Sequence edits to a nanobody against a Bacillaceae ATPase

Target, an ATPase from Bacillaceae (possibly a single domain of it): MLTISNLTYHIANKGYLFQNVTLSVQPGEIVGLTGHSGIGKSTFAKVVAGYLTPDEGTINRVQNKRQPHPVQLIWQHPEQAVNPKWRIKKVLEEAGPIDDEWLERLQIHSSWLKRFPDQLSGGELQRICIARCLMTRPDFIIADEITTMLDPITQADIWDVLRQIAKTESIGILAISHHYELLERLTDRTLSFETLSKK

Starting nanobody, numbered sequentially like the target rather than by an antibody scheme: QVQLVESGGGLVQAGGSLRLSCAASGYTDSIRVMGWFRQAPGKEREGVAAMTFEVDLPLYADSVKGRFTISRDKGKNTVYLQMDSLKPEDTATYYCAAAAMIGRTYLIYQWGQGTQVTVSS

Predicted complex (target, then binder):
């Protein structure tokens, strides 16, 4: 279970971005997190994934195995999640030996492995980032607006695969989006970040 | 083994409406997603809308949000694209596509033959 208690983050000279945020994600549960743009959802995702240190509160990342990173963040802008000087093969190998099953499920062609990130479309690069994430065998995934920049067919494919994986592998997902119908259809429950943040 | 047949295209005045349909037949049990692309002369193909079959999630390109509605006949492998408030820039050939899962692999089987939509000013 991923448990977040009273999480608080301050921006110097601008005050609190969010305060006292409490939520949990069960194994295999898909939780939606809504809110308008600019209210700190992406910063919250980075704090929960361990990229930023909160000012207050706790994050309990229950490790079910000897995993270094049981909570994985899939970034809204995949170009920010990869070393632009690495070939895709090396980007994927960051997670360990390449697993052909994930390549096939995400329609990643073997010809991409020799390319650099700037030689892929945003959708192609996002598939690479998702595959790398899944290859770490996480307990929890934070998906921060991961399909917003993609064509609708690719969006449908990605969400269908992620939903199936969450249920079959008991991976908890925190899905962050401003798209209310998407979250209503995809998730077991949806939370409002405005309501959760008690500024 | 999946055949896709589009229908409902035509000529319409700007501000008008059309409803496209796409019927899938053949070996359809593995279909996970159906959607629509369009291509205007001299332009690249553009994804328009899609629907996931497990949860009936509709997804749209930004250019058509609020004007187009994808829907599905439950119990059939037929999707519809209701196109309202049509603009001349919506003029294109519209293609249906289906994606299926075989084992753990997504495959896009088929494009339909397309149906022409022409929006006059």
């Amino acid at each position: 279970m991923l448990t977040i208690s009273n999480l608080t983050y301050h921006i110097a000279n601008k005050g609190y971005l969010f305060q006292n945020v409490t939520l949990s994600v069960q194994p295999g549960e898909i939780v939606g997190l809504t809110g308008h743009s600019g209210i700190g959802k992406s910063t919250f995702a980075k704090v929960v994934a361990g990229y930023l240190t909160p000012d207050e509160g706790t994050i309990n990342r229950v490790q079910n195995k000897r995993q270094p990173h049981p909570v994985q963040l899939i970034w809204q802008h995949p170009e920010q999640a990869v070393n632009p000087k690495w070939r895709i093969k090396k980007v994927l190998e960051e997670a360990g030996p390449i697993d052909d099953e994930w390549l096939e499920r995400l329609q990643i062609h073997s010809s991409w492995l020799k390319r650099f990130p700037d030689q892929l479309s945003g959708g192609e690069l996002q598939r690479i980032c998702i595959a790398r994430c899944l290859m770490t065998r996480p307990d929890f995934i934070i998906a921060d607006e991961i399909t917003t920049m993609l064509d609708p067919i690719t969006q449908a494919d990605i969400w269908d695969v992620l939903r199936q994986i969450a249920k079959t592998e008991s991976i908890g997902i925190l899905a962050i989006s401003h798209h209310y119908e998407l979250l209503e259809r995809l998730t077991d429950r949806t939370l409002s970040f405005e309501t959760l943040s008690k500024k | 083994q999946v055949q896709l047949v589009e229908s409902g295209g035509g000529l319409v005045q700007a501000g008008g409406s059309l409803r496209l349909s796409c019927a899938a037949s053949g070996y359809t049990d593995s279909i996970r997603v159906m959607g629509w692309f369009r291509q205007a002369p001299g332009k690249e193909r553009e994804g328009v809308a899609a629907m996931t079959f497990e949860v009936d999630l509709p997804l749209y390109a930004d250019s058509v949000k609020g004007r187009f509605t994808i829907s599905r006949d439950k119990g059939k492998n037929t999707v519809y694209l209701q196109m309202d408030s049509l603009k001349p820039e919506d003029t294109a050939t519209y293609y249906c596509a289906a994606a299926a899962m075989i084992g753990r692999t997504y495959l896009i089987y088929q494009w339909g033959q397309g149906t022409q939509v022409t929006v006059s000013s």

All structures and effects on binding described here are computed, not measured.

Variant 1. Val55→Lys replaces a CDR2 residue that rests against target Arg163 and Arg185. Predicted affinity decreases sharply, and the starting design remains the parent. No reliable binding mode emerges, probably because a long, positively charged side chain is poorly suited to a site between two arginines.

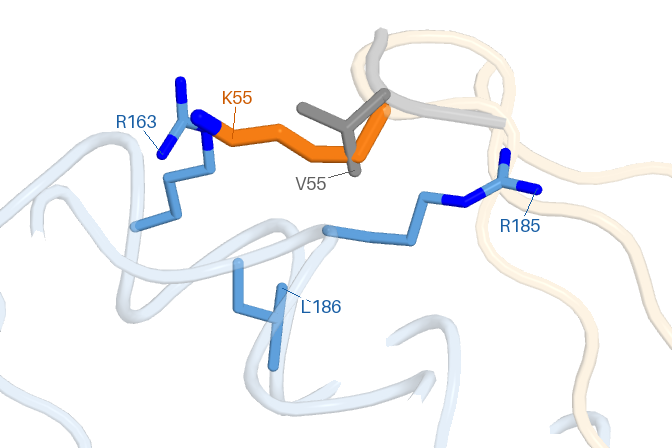
Val55→Lys overlaid on the parent's pose near target Arg163, Arg185 and Leu186, with the old side chain gray, the new one orange and target residues blue. The close-ups each come from a single predicted structure, whose polar contacts are dashed; the text follows the consensus of the predictions, so the two can differ.

Variant 2. Leu59→Gln in CDR2 is combined with Met101→Lys in CDR3. Leu59 lies against target Pro152, Gln155 and Ala156, while Met101 only grazes target Gln164. The pair is predicted to impair binding severely and is discarded. The complex cannot be modelled with confidence. A polar amide may suit the largely nonpolar site of Leu59 badly, but either edit could be responsible.

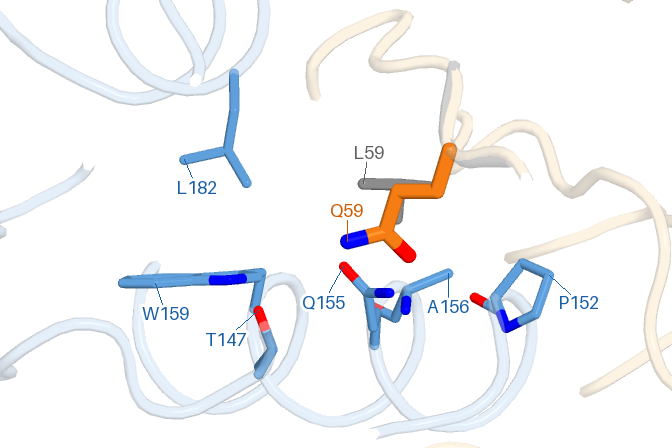
Leu59→Gln overlaid on the parent's pose near target Pro152, Gln155 and Ala156.

Variant 3. Tyr106→Leu alters a CDR3 residue that contacts target Gln107 and Val161 and hydrogen-bonds to target Asp160. The variant is predicted to bind more weakly and is not kept. Leu106 makes no lasting contact with the target, presumably because it lacks both the reach and the hydroxyl of tyrosine.

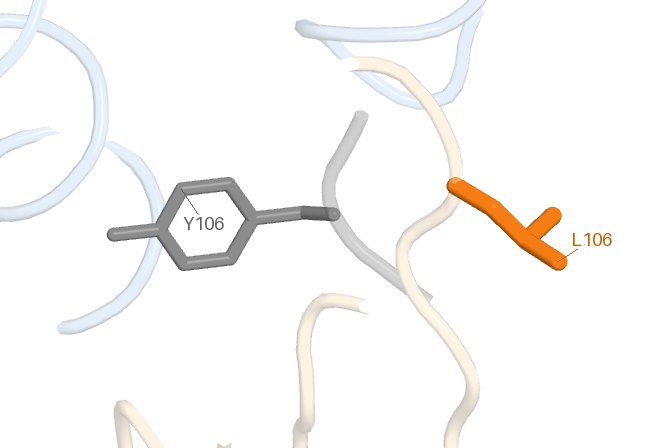
Tyr106→Leu, with the parent overlaid on the variant's pose and no target residue close enough to draw.

Variant 4. Tyr106→Phe keeps the ring that meets target Gln107 and Val161 but removes the hydroxyl bonded to target Asp160. Predicted affinity decreases, so Tyr106 stays. Phe106 retains only the Gln107 contact, which suggests that the hydrogen bond helps seat the ring.

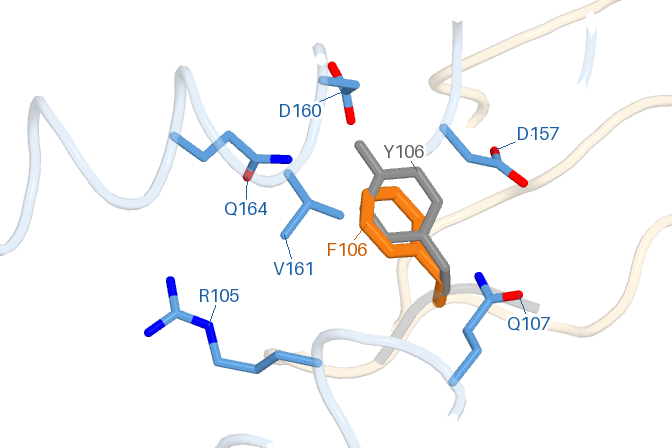
Tyr106→Phe with target Gln107, Asp160 and Val161.

Variant 5. Arg32→His changes the CDR1 residue that forms a salt bridge with target Asp160. The edit is predicted to impair binding greatly and is dropped. The binder's placement becomes uncertain. Histidine is shorter and mostly uncharged at neutral pH, so it is unlikely to sustain the ion pair.

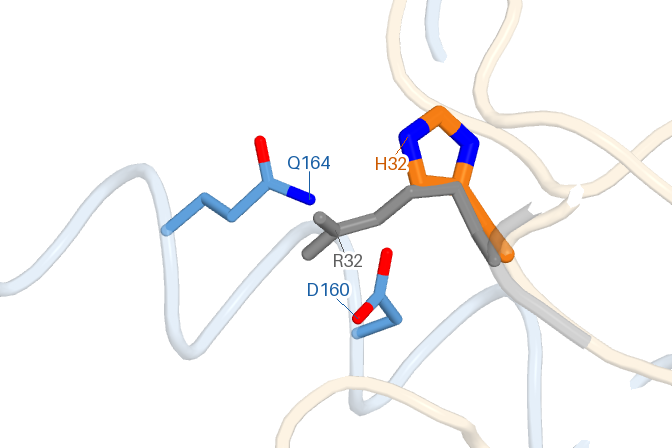
Arg32→His overlaid on the parent's pose near target Asp160 and Gln164.

Variant 6. Leu59→Ala trims the side chain that covers target Pro152, Gln155 and Ala156. This variant is predicted to bind far more weakly, and Leu59 is retained. No dependable pose is found. A methyl group probably cannot cover the stretch of helix that leucine does.

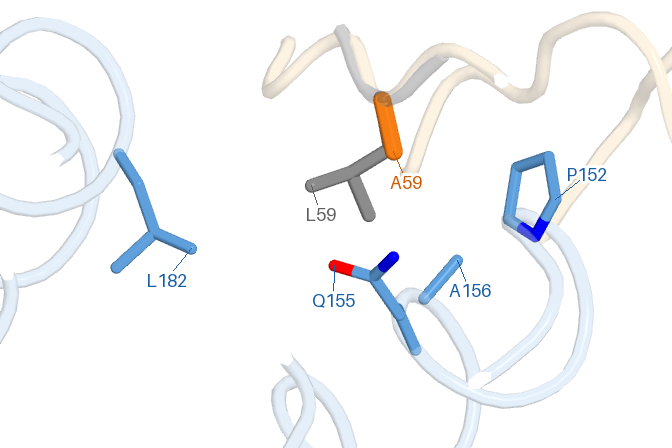
Leu59→Ala overlaid on the parent's pose near target Pro152, Gln155 and Ala156.

Variant 7. Glu54→Asp in CDR2 accompanies Tyr106→Phe. Glu54 forms a salt bridge with target Arg163 close to the like-charged Asp160, and Tyr106 contacts target Gln107, Asp160 and Val161. Predicted affinity decreases steeply, leaving the parent unchanged. Asp54 keeps both charge interactions, while Phe106 touches only Val161. Binder Val55 loses target Arg163, and binder Pro58 loses target Glu181. The drop exceeds that for Tyr106→Phe alone, so the shorter acid probably adds a cost, perhaps by shifting CDR2.

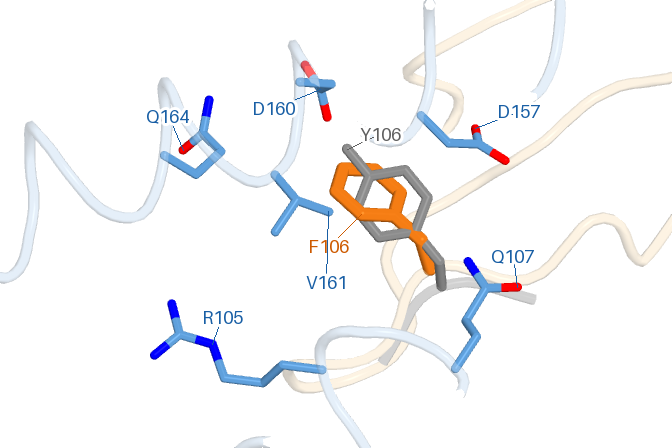
Tyr106→Phe in variant 7, with target Gln107, Asp160 and Val161.

Variant 8. Leu59→Tyr places an aromatic ring where leucine meets target Pro152, Gln155 and Ala156. The edit is predicted to impair binding strongly and is set aside. The model yields no trustworthy complex. Taken with the alanine result, this suggests a site that needs a medium-sized aliphatic side chain.

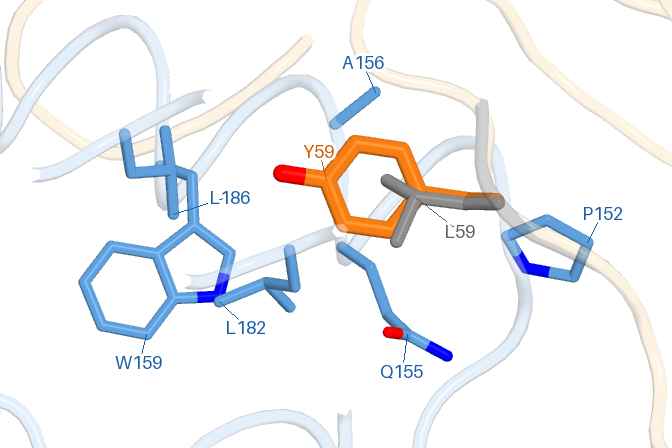
Leu59→Tyr overlaid on the parent's pose near target Pro152, Gln155, Ala156 and Trp159.

Variant 9. Arg32→Asn and Val55→Asp alter the salt-bridge partner of target Asp160 and the residue lying against target Arg163 and Arg185. The variant is predicted to bind much more weakly and is not carried forward. Its pose is unresolved. Losing the salt bridge could suffice, as variant 5 suggests, so the effect of an acid beside the two arginines remains unknown.

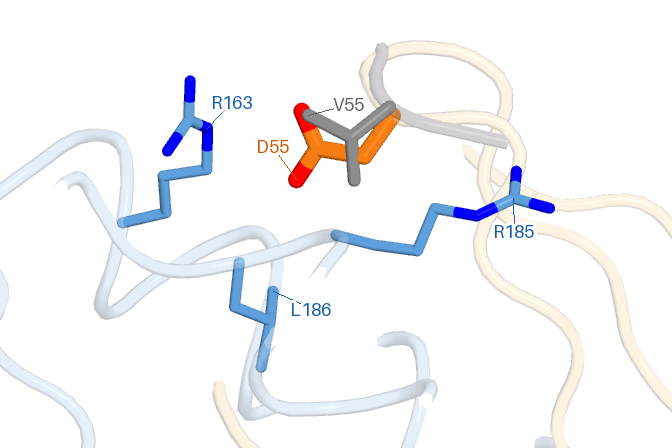
Val55→Asp overlaid on the parent's pose near target Arg163, Arg185 and Leu186.

Variant 10. Leu57→Met changes a CDR2 residue nestled against target Leu182, Arg185 and Leu186. Predicted affinity decreases markedly, and Leu57 stays. Met57 keeps all three neighbors and adds target Trp159, while binder Pro58 loses target Glu181. These contacts do not readily explain so large a drop, although branched leucine may fit the patch better than flexible methionine.

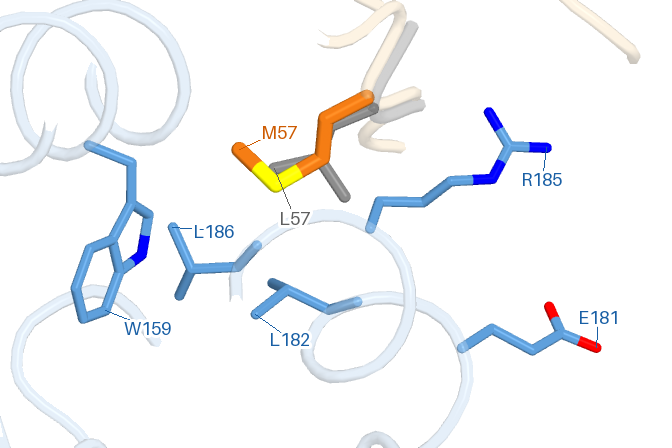
Leu57→Met with target Trp159, Leu182, Arg185 and Leu186.

Variant 11. Val33→Ile adds one carbon to a CDR1 residue that touches target Ala156. The edit is predicted to improve binding, and this variant becomes the parent. Ile33 keeps Ala156 and also reaches target Asp157 and Asp160. It probably fills spare room along the helix while preserving valine's β-branched shape.

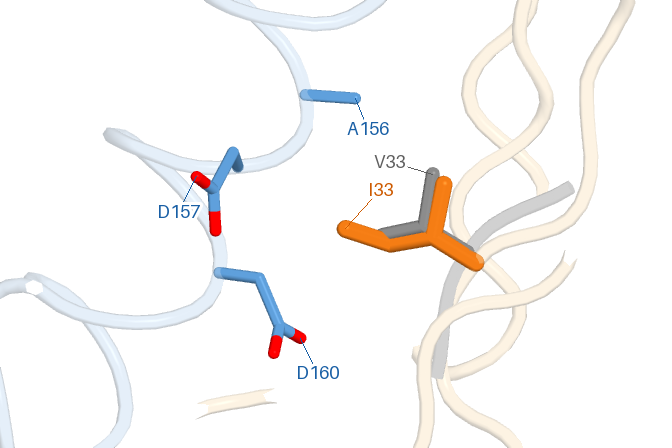
Val33→Ile with target Ala156, Asp157 and Asp160.

Variant 12. Ile33→Leu and Leu59→Phe change two residues flanking target Ala156. Ile33 also touches target Asp157 and Asp160, and Leu59 touches target Pro152 and Gln155. The variant is predicted to bind far more weakly, so the parent stands. No credible binding mode remains. A ring at position 59 may again fit poorly, but the altered branching at position 33 could also contribute.

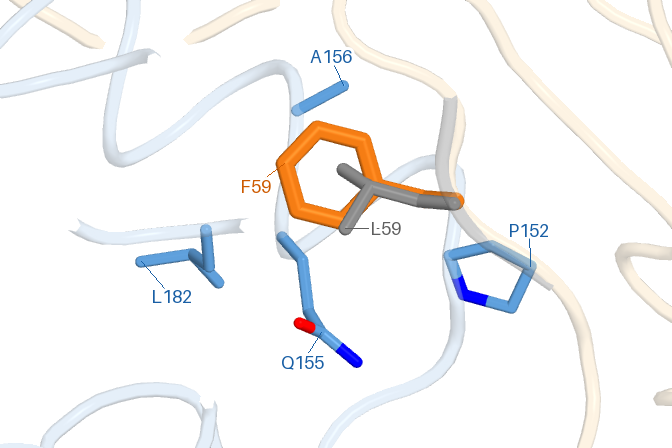
Leu59→Phe overlaid on the parent's pose near target Pro152, Gln155 and Ala156.

Variant 13. Ile108→Pro replaces a CDR3 residue that has no persistent target contact. Predicted affinity increases, and Pro108 joins Ile33 in the parent. The proline also stays clear of the target, but binder Met101 now rests against target Gln164, and binder Arg104 against target Arg105. The benefit is probably indirect, with proline restraining the loop in a shape that suits the surface.

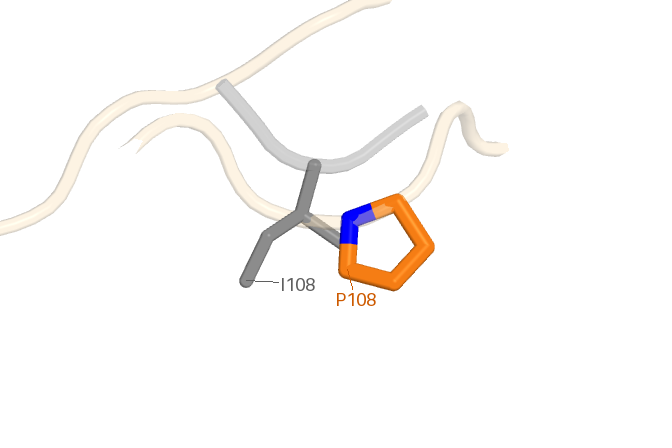
Ile108→Pro, with no target residue close enough to draw.

Variant 14. Val55→Ser is paired with Arg104→Asn in CDR3. Val55 contacts target Arg163 and Arg185, while Arg104 forms salt bridges with target Glu101 and Glu169 and lies against the like-charged target Arg105. Together the edits are predicted to impair binding severely, and neither is kept. The resulting pose is unreliable. The loss of two ion pairs, the loss of nonpolar contact at position 55, or both could account for this.

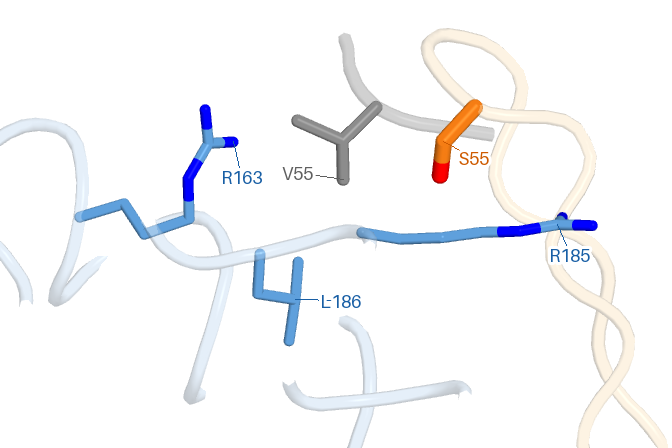
Val55→Ser near target Arg163, Arg185 and Leu186.

Variant 15. Tyr109→Phe removes the hydroxyl from a CDR3 residue that lies against target Ile153 and Asp157 and hydrogen-bonds to the latter. Predicted affinity is essentially unchanged, and the parent keeps Tyr109. Phe109 loses the hydrogen bond but holds both neighbors and adds target Gln107. Binder Ala50 and Leu57 gain target Pro152 and Glu181, and the Val55 backbone bonds to target Arg185. This hydroxyl appears dispensable, unlike that of Tyr106, or the new contacts offset its loss.

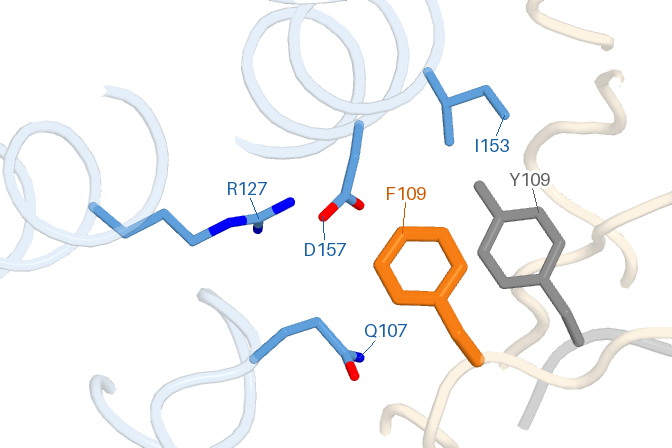
Tyr109→Phe with target Gln107, Ile153 and Asp157.

Variant 16. Glu54→Trp and Met101→His replace the salt-bridge partner of target Arg163 and the residue touching target Gln164. Predicted affinity decreases greatly, and both edits are dropped. Trp54 contacts target Trp159, Asp160, Arg163 and Leu186, and His101 hydrogen-bonds to Gln164. Despite some gains elsewhere, binder Arg32, Val55 and Leu57 lose target Gln164, Arg163 and Leu186, respectively. The ring may displace its neighbors while sacrificing the salt bridge, though the two edits cannot be separated.

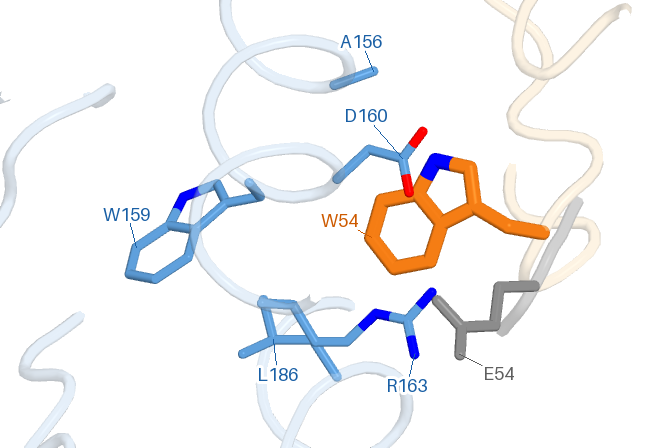
Glu54→Trp with target Trp159, Asp160, Arg163 and Leu186.

Variant 17. Val55→Leu enlarges the nonpolar side chain beside target Arg163 and Arg185. The variant is predicted to bind more weakly, so Val55 stays. Leu55 contacts Arg163 and target Leu186, and its backbone hydrogen-bonds to Arg185. Binder Arg32 gains a salt bridge with target Asp157 but no longer lies against target Asp160 or Gln164, and binder Met101 also loses Gln164. The extra bulk seems to shift the binder, consistent with a site that prefers compact valine.

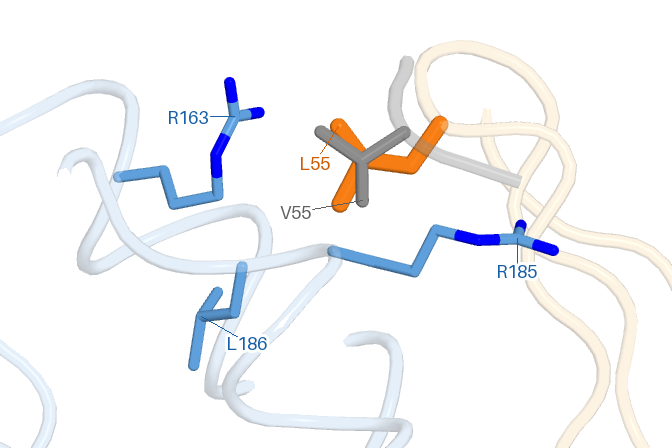
Val55→Leu with target Arg163, Arg185 and Leu186.

Variant 18. Thr52→Val in CDR2 is combined with Ala99→Arg in CDR3. Thr52 touches target Ala156, whereas Ala99 makes no sustained target contact. The pair is predicted to improve binding and is carried forward. Val52 contacts Ala156 and target Asp160. Arg99 forms a salt bridge with target Asp157 and hydrogen-bonds to target Gln107, although it approaches the like-charged target Arg127. Binder Glu54 and Tyr106 gain hydrogen bonds to target Gln164 and the target Val161 backbone, respectively. Closer nonpolar contact and the new ion pair may both help, but neither edit is tested alone.

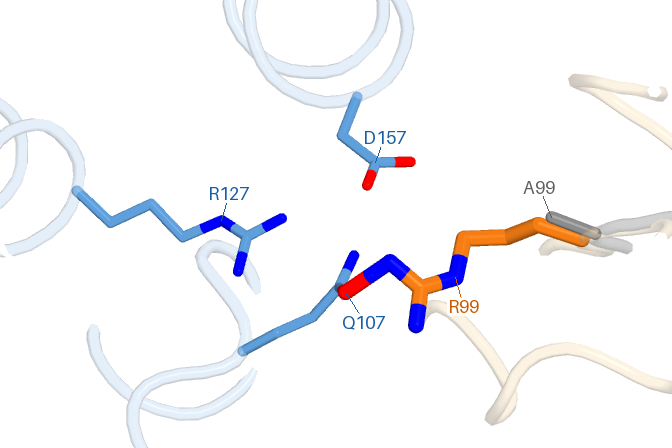
Ala99→Arg with target Gln107, Arg127 and Asp157.

Variant 18 is the best design overall. It carries Val33→Ile, Thr52→Val, Ala99→Arg and Ile108→Pro, has a confidently modelled interface, and is predicted to bind much more tightly than the starting nanobody.

Final sequence: QVQLVESGGGLVQAGGSLRLSCAASGYTDSIRIMGWFRQAPGKEREGVAAMVFEVDLPLYADSVKGRFTISRDKGKNTVYLQMDSLKPEDTATYYCAARAMIGRTYLPYQWGQGTQVTVSS

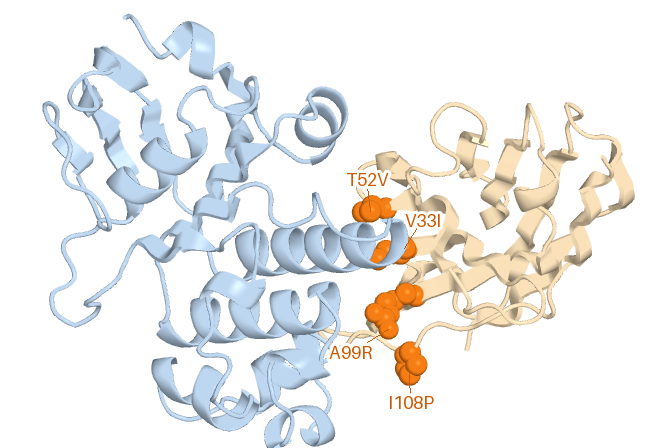
The final complex, with the target pale blue, the binder pale orange and the side chains that differ from the start shown as orange spheres.

The predictions favor a binder that covers the target's helical surface from Pro152 to Gln164 with closely fitted aliphatic side chains. Binder Ile33, Val52 and Leu59 surround target Ala156, Val55 sits between target Arg163 and Arg185, and Leu57 meets target Leu182 and Leu186. Around this core they favor complementary charges: binder Arg32 with target Asp160, Glu54 with target Arg163, Arg99 with target Asp157, and Arg104 with target Glu101 and Glu169. The support for Val52 and the last three pairings comes from combined edits. In CDR3, position 106 prefers tyrosine with its hydroxyl, position 109 accepts either tyrosine or phenylalanine, and proline suits position 108.

The predictions disfavor shrinking Leu59 or making it aromatic, placing lysine or leucine at position 55, exchanging Leu57 for methionine, and removing the charge of Arg32. At this target, added contacts appear useful mainly when they leave the existing fit and salt bridges intact.